# A nanobody against an AlpA family phage regulatory protein

Our target is an AlpA family phage regulatory protein from Thermodesulfobacteriota.

Target sequence: MTTHKTTQGKSNEFATPKLLRLRQVLQIIPVSRSTWWSGVRDGRFPRPIKLSIGCTCWRESDVLRLVEGENSTRQTD

Starting nanobody, numbered sequentially along its chain: QVQLQESGGGLVQAGGSLRLSCKASGIILRNYIVTWYRQAPGKERELVALINPGGNEYTVDSVKGRFTISRDNVQNTVYLEMNNLKPEDTAVYYCNALDLKSNRRYWGQGTQVTVSS

Computed backbone of the complex, before any changes:
């Protein structure tokens, strides 16, 4: 067995992404519903995932990236 | 001149508690998304918890129930209360303030938290 002990996180490689509904997104990102959808259309905010009819979600990682920015290191600009 | 200053880090035994503070000057933290990040040696920086201007709080699952973020608007300070600390919580903890409208960001210099077993 040539298991790679290089797996950085335990079981992370098989985890499904955590999904947020719009209400949960707006609890993190302090904008109105209309501002959010405008930003989605304009490409300023991440596109949703439609799981089914009437079930629109966002990846938590994509939403948190708005808070973290393109560079999440300690570097200041 | 905007400054964020973290304090409250240190060495603590596993199961112990610490309260980190992020005190700001030059900005009013209530108007910002204030986020605690941490970075352990050899690992990428990760978001731990945040509090937004509306007072809503978010905490990542790995520390949910153990860490609590809060804001004191009179003292212009955001806290991270860390309970039941584990060695894997060992990291440098950083405070960040983000204004989404202007996309302005400010960082503190970090405070070391070390949890011994």
């Amino acid at each position: 067995m040539t298991t790679h002990k290089t797996t950085q996180g335990k079981s992370n490689e098989f985890a499904t992404p955590k999904l947020l509904r719009l209400r949960q997104v707006l609890q993190i990102i302090p904008v109105s519903r209309s501002t959010w959808w405008s930003g989605v259309r304009d490409g300023r905010f991440p596109r949703p995932i439609k799981l089914s009819i009437g079930c629109t979600c966002w990846r938590e990682s994509d939403v948190l990236r708005l808070v973290e920015g393109e560079n999440s290191t300690r570097q200041t600009d | 001149q905007v400054q964020l200053q973290e304090s409250g880090g240190g060495l603590v035994q596993a199961g112990g508690s610490l309260r980190l503070s992020c005190k700001a000057s030059g900005i009013i933290l209530r108007n910002y998304i204030v986020t605690w990040y941490r970075q352990a040696p050899g690992k990428e920086r990760e978001l731990v918890a945040l509090i937004n201007p509306g007072g809503n709080e978010y905490t990542v699952d790995s520390v949910k129930g153990r860490f609590t973020i809060s804001r004191d608007n009179v003292q212009n300070t955001v806290y991270l209360e860390m309970n039941n600390l584990k060695p894997e919580d060992t990291a440098v903890y950083y405070c960040n303030a983000l204004d989404l409208k202007s996309n302005r960001r400010y960082w503190g210099q970090g405070t070391q938290v070390t949890v011994s077993s």

Every structure here is computed, and every verdict on binding is a prediction drawn from those structures, not a measurement.

## Hydrogen bonds to the target's backbone

Mutant 1 has aspartate in place of the binder's Asn52: predicted binding deteriorates sharply versus the baseline, our best design so far. In CDR2, Asn52 hydrogen-bonds to the backbone of the target's Gln27. With aspartate, the complex has no reliable pose. The two side chains have similar shapes, so we might suspect the lost hydrogen-bond donor or the added charge.

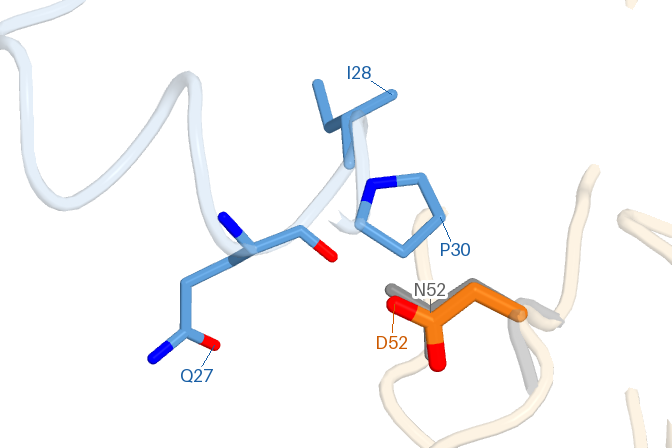
Aspartate in place of Asn52, overlaid on the earlier pose near Gln27, Ile28 and Pro30, with the old side chain gray, the new one orange and target residues blue. Here and below, any dashes link polar atoms that lie close in one sampled model; a bond that most other predictions lack is treated as absent in the text.

According to the prediction, glutamine in place of Arg105 makes the binder much worse at holding the target. This CDR3 arginine hydrogen-bonds to the backbone of the target's Leu66 and Val67, and the mutant cannot be placed with confidence. Glutamine also donates hydrogen bonds, but may lack the reach or the charge.

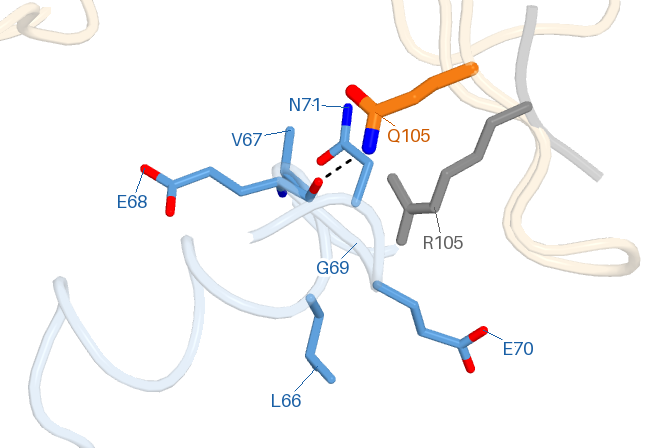
Glutamine in place of Arg105, with target residues Leu66 through Asn71.

## Around the target's Pro30 and Ile28

With asparagine in place of Gly54, the binder is expected to bind more tightly. The CDR2 glycine has no consistent contact, while asparagine just grazes the target's Pro30. So faint a touch hardly explains the gain. We carry Asn54 into the baseline.

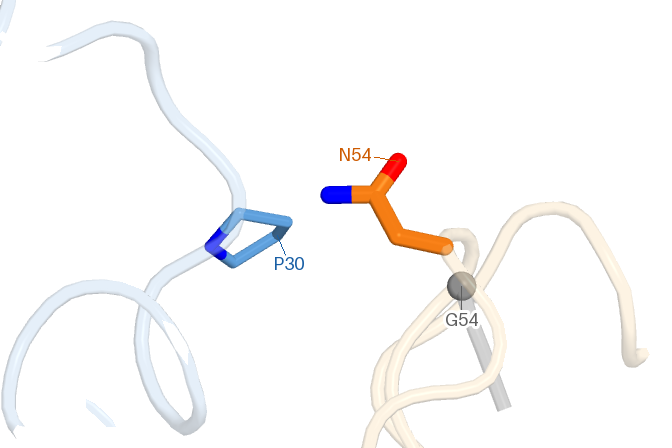
Asparagine in place of Gly54, beside the target's Pro30.

Mutant 4 has tryptophan in place of Ile33: predicted binding falls far below the baseline. Ile33, in CDR1, rests against the target's Pro30. Tryptophan leaves us without a trustworthy pose, perhaps because its double ring cannot fit where the compact isoleucine sits.

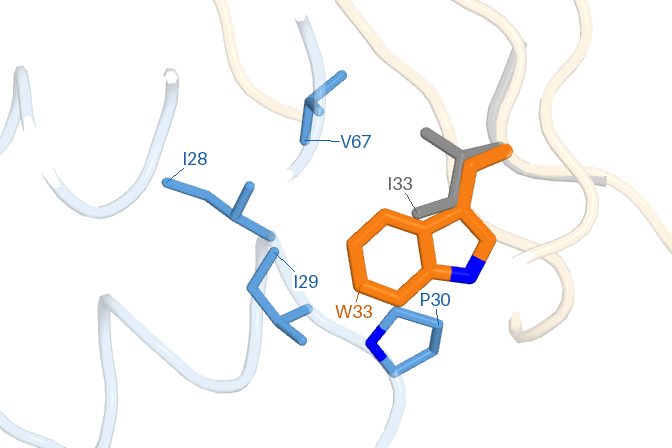
Tryptophan in place of Ile33, overlaid on the earlier pose near the target's Ile28, Ile29, Pro30 and Val67.

The prediction says that tryptophan in place of Leu50 makes the binder far worse at holding the target. This CDR2 leucine lies against the target's Ile28 and Val67, two hydrophobic helix residues. No convincing arrangement emerges for the mutant. Tryptophan is hydrophobic too, so the likelier problem is its shape.

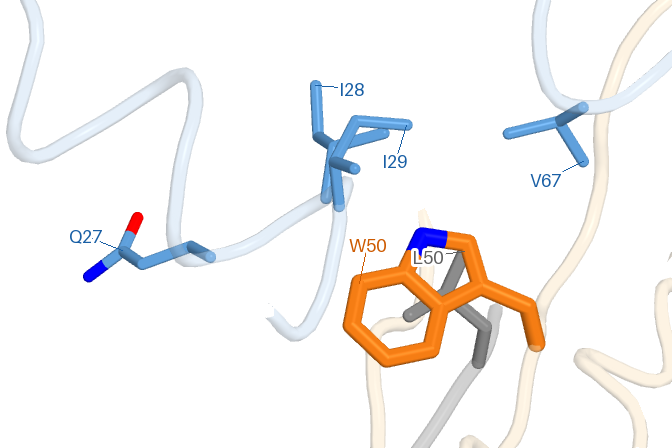
Tryptophan in place of Leu50, with the target's Gln27, Ile28, Ile29 and Val67.

## CDR2 and the target's helices

With arginine in place of Tyr58, the binder is expected to bind much less tightly. The tyrosine packs against the target's Ile28, Glu60 and Leu64, and hydrogen-bonds to Glu60. Arginine could in principle pair with that glutamate, yet the pose becomes uncertain. A flexible, charged chain is probably a poor substitute for a ring on this partly hydrophobic surface.

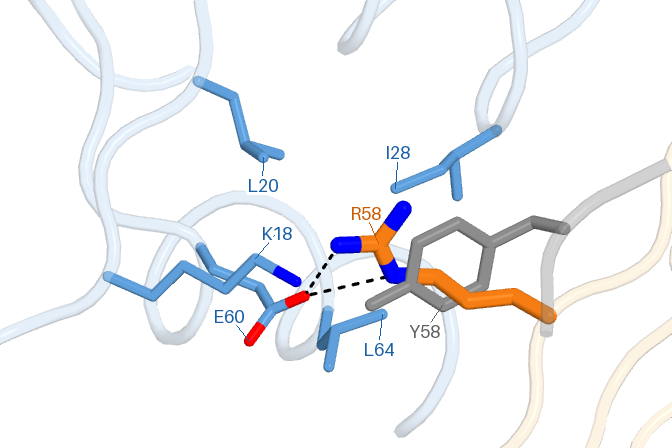
Arginine in place of Tyr58, with the target's Lys18, Leu20, Ile28, Glu60 and Leu64.

Mutant 7 has glycine in place of Asn56: predicted binding improves over the baseline. Asn56 leans on the target's Gln27, which glycine only brushes. Meanwhile, the binder's Asn54 now packs properly against the target's Pro30. Glycine's backbone freedom may let the loop settle more comfortably. Gly56 joins Asn54 in the baseline.

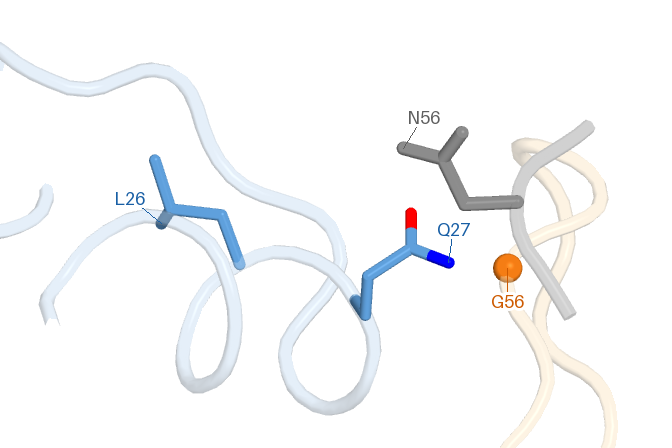
Glycine in place of Asn56, beside the target's Leu26 and Gln27.

By the prediction, alanine in place of Tyr58 leaves the binder much worse at holding the target. We remove the ring and hydroxyl that meet the target's Ile28, Glu60 and Leu64, and no dependable pose remains. A methyl group presumably cannot span those three residues.

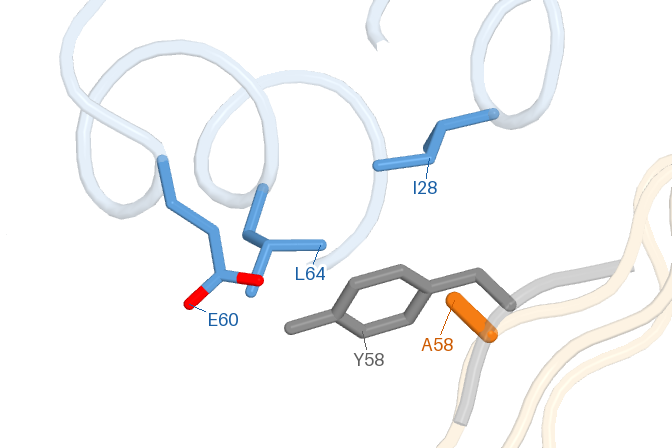
Alanine in place of Tyr58, with the target's Ile28, Glu60 and Leu64.

With tryptophan in place of Tyr58, the binder is expected to bind about as tightly. Tryptophan covers the same three target residues and keeps a hydrogen bond to Glu60, so this site seems to have room for a larger aromatic. Elsewhere, the binder's Trp107 gains packing against the target's Arg74, while the binder's Lys64 comes near the like-charged Lys18 of the target. With no net gain, the baseline keeps tyrosine.

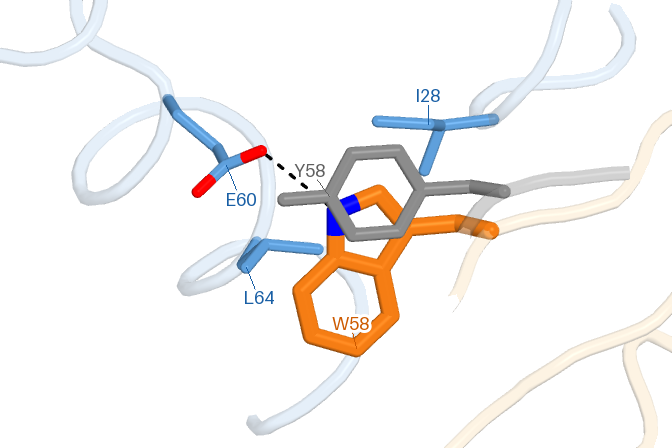
Tryptophan in place of Tyr58, with the target's Ile28, Glu60 and Leu64.

## The surface from the target's Gln27 to Val67

Mutant 10 has tyrosine in place of Ile33: predicted binding drops steeply from the baseline. By now, Ile33 touches both Pro30 and Val67 of the target. Tyrosine, like tryptophan before it, yields no credible pose. Together they suggest a space too confined for a large aromatic ring.

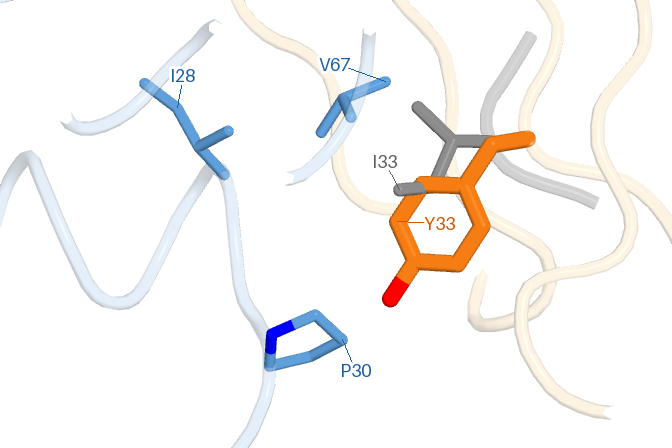
Tyrosine in place of Ile33, with the target's Ile28, Pro30 and Val67.

According to the prediction, alanine in place of Gly56 makes the binder far worse at holding the target. Alanine makes fuller contact with the target's Gln27 than glycine does. However, the binder's Asn52 loses a hydrogen bond that it now makes to the backbone of the target's Ile28, and Asn54 comes away from Pro30. Size alone is unlikely to be the reason, since the larger asparagine was tolerated here. The loop may need a backbone turn that glycine adopts easily, asparagine manages and alanine resists.

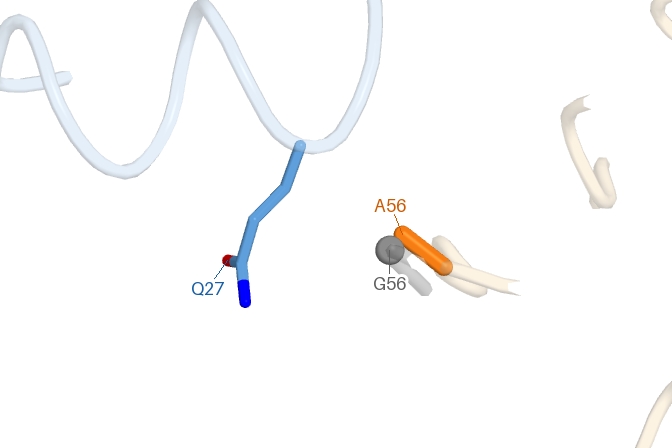
Alanine in place of Gly56, beside the target's Gln27.

With valine in place of Arg105, the binder is expected to bind far less tightly. In this baseline, the arginine hydrogen-bonds to the backbone of the target's Val67. Valine's short, nonpolar side chain cannot do that and makes no lasting contact. Taken with glutamine, this points to a need for a long, positively charged donor.

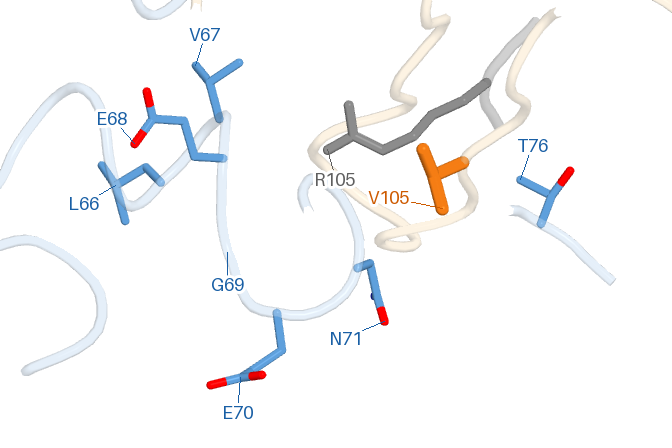
Valine in place of Arg105, with the target's Leu66 through Asn71 and Thr76.

Mutant 13 has leucine in place of Asn52: predicted binding deteriorates greatly versus the baseline. Asn52 here hydrogen-bonds to the target's backbone at Gln27 and Ile28, and packs against Pro30. With leucine, the pose is unresolved. Leucine and aspartate both roughly match asparagine in size, and both lack its side-chain donor, which therefore looks like the important feature.

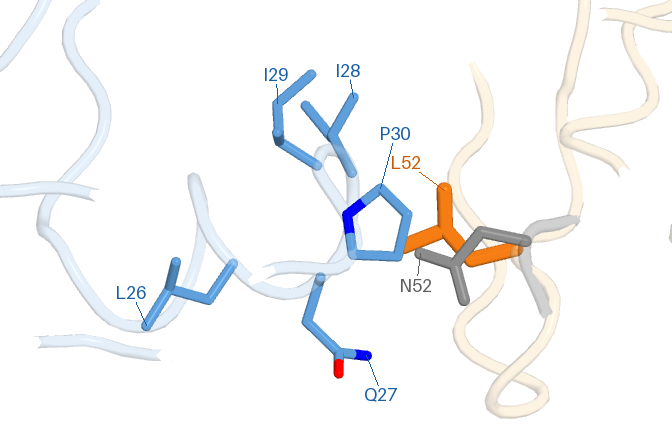
Leucine in place of Asn52, overlaid on the earlier pose near target residues Leu26 through Pro30.

## CDR3 and the hydrophobic surface

The prediction finds that glycine in place of Asn103 makes the binder no better or worse at holding the target. Neither residue keeps up a contact with the target, so this CDR3 side chain appears to contribute little. The baseline retains asparagine.

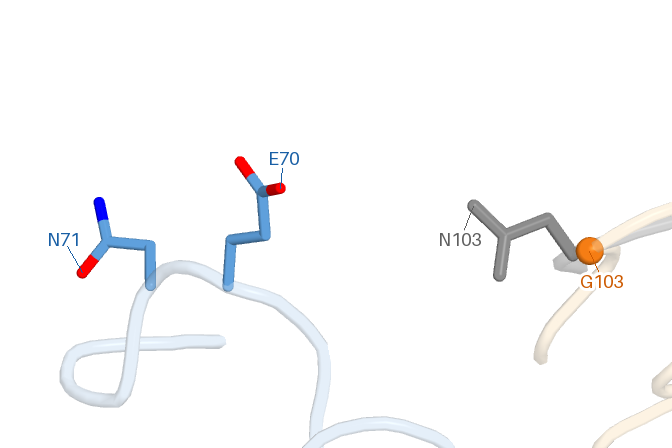
Glycine in place of Asn103, with the target's Glu70 and Asn71.

With methionine in place of Leu50, the binder is expected to bind much less tightly. Methionine still touches the target's Ile28 and Val67, but the binder's Asn54 loses its packing on Pro30. Those contacts only partly explain so large a drop. Since tryptophan also fares badly, leucine's compact, branched shape may be what seats CDR2.

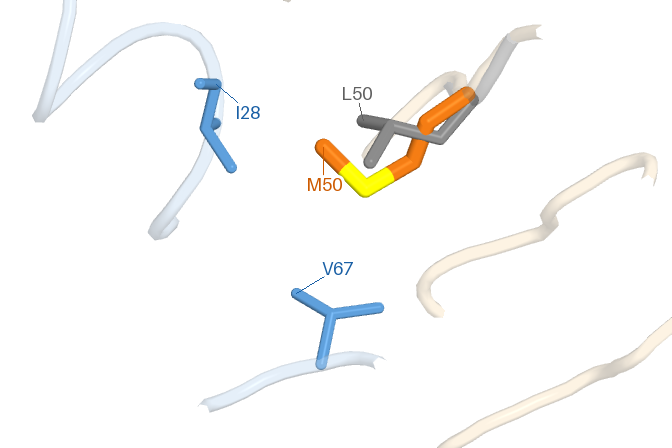
Methionine in place of Leu50, with the target's Ile28 and Val67.

Mutant 16 has phenylalanine in place of Leu100: predicted binding improves over the baseline. This CDR3 leucine only skims the target's Ile29, Pro30 and Leu66. Phenylalanine packs against Ile29, Pro30, Val31 and Phe45, all nonpolar loop residues. The broader ring plausibly fills a patch that leucine leaves loosely covered. We carry Phe100 forward.

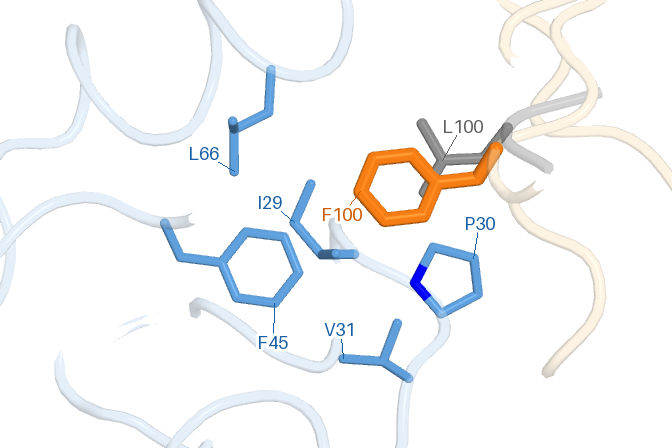
Phenylalanine in place of Leu100, with the target's Ile29, Pro30, Val31, Phe45 and Leu66.

By the prediction, aspartate in place of Leu98 makes the binder much worse at holding the target. Leu98, also in CDR3, sits against the target's Val67, which aspartate scarcely reaches. We lose hydrophobic packing and probably pay for putting a charge beside a nonpolar surface.

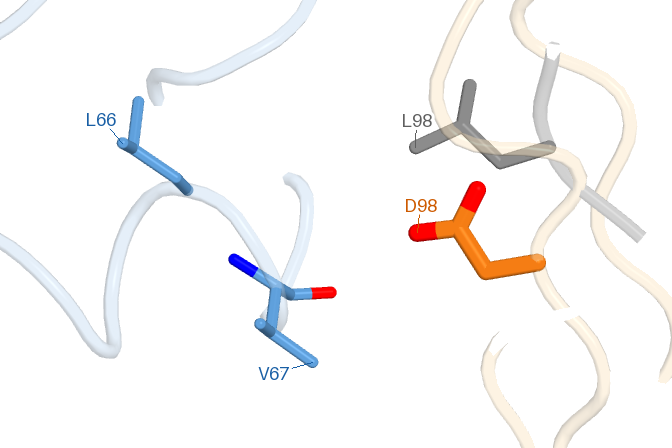
Aspartate in place of Leu98, with the target's Leu66 and Val67.

## Beside the target's Glu60

With phenylalanine in place of Tyr58, the binder is expected to bind about as tightly. The ring still packs against the target's Ile28, Glu60 and Leu64, but the hydrogen bond to Glu60 is gone. Elsewhere, the binder's Phe100 picks up contact with the target's Leu66. Across all the changes at position 58, the ring seems to matter more than the hydrogen bond. The baseline keeps tyrosine.

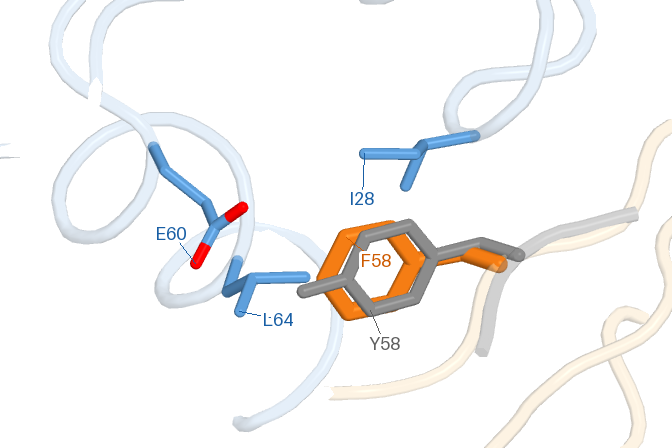
Phenylalanine in place of Tyr58, with the target's Ile28, Glu60 and Leu64.

## The whole interface

Our best design is mutant 16, which carries asparagine in place of Gly54, glycine in place of Asn56 and phenylalanine in place of Leu100. It is predicted to bind far better than the starting nanobody, with a confidently modelled interface.

Final sequence: QVQLQESGGGLVQAGGSLRLSCKASGIILRNYIVTWYRQAPGKERELVALINPNGGEYTVDSVKGRFTISRDNVQNTVYLEMNNLKPEDTAVYYCNALDFKSNRRYWGQGTQVTVSS

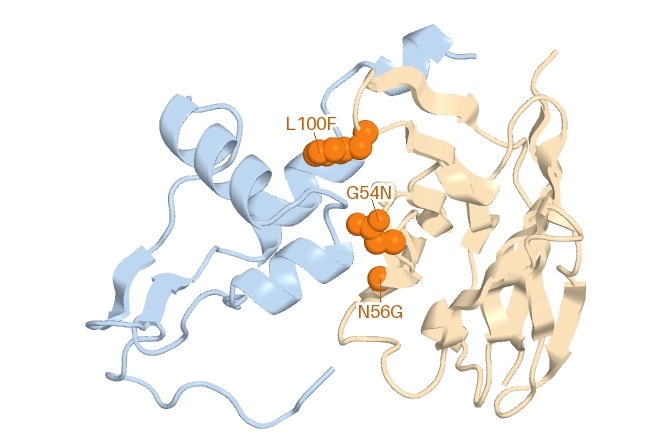
The final complex, with the target pale blue, the binder pale orange and the side chains that differ from the start as orange spheres.

So what does this target want? The predictions favor close hydrophobic packing around its Ile28, Pro30 and Val67, supplied by the binder's compact, branched Ile33, Leu50 and Leu98. They favor aromatic rings at two other binder positions: phenylalanine at 100, over the target's Ile29, Pro30, Val31 and Phe45, and tyrosine, phenylalanine or tryptophan at 58, over its Ile28, Glu60 and Leu64.

They also favor hydrogen-bond donors facing the target's backbone, with the binder's Asn52 at Gln27 and Ile28, and its Arg105 at Val67. In CDR2, the preferred pairing is Asn54, against the target's Pro30, with glycine at 56.

Other modelled contacts go untested. The binder's Tyr37 packs against the target's Glu68 and its Pro53 against Pro30, its Glu57 backbone hydrogen-bonds to Gln27, and its Asp61 forms a salt bridge with Lys18.

On the binder, the predictions argue against large rings at 33, tryptophan or methionine at 50, aspartate at 98, alanine at 56, and giving up the ring at 58, the amide at 52 or the arginine at 105. Extra bulk is favored where a hydrophobic patch is loosely covered, as at 100, and tends to be costly where the fit already appears snug.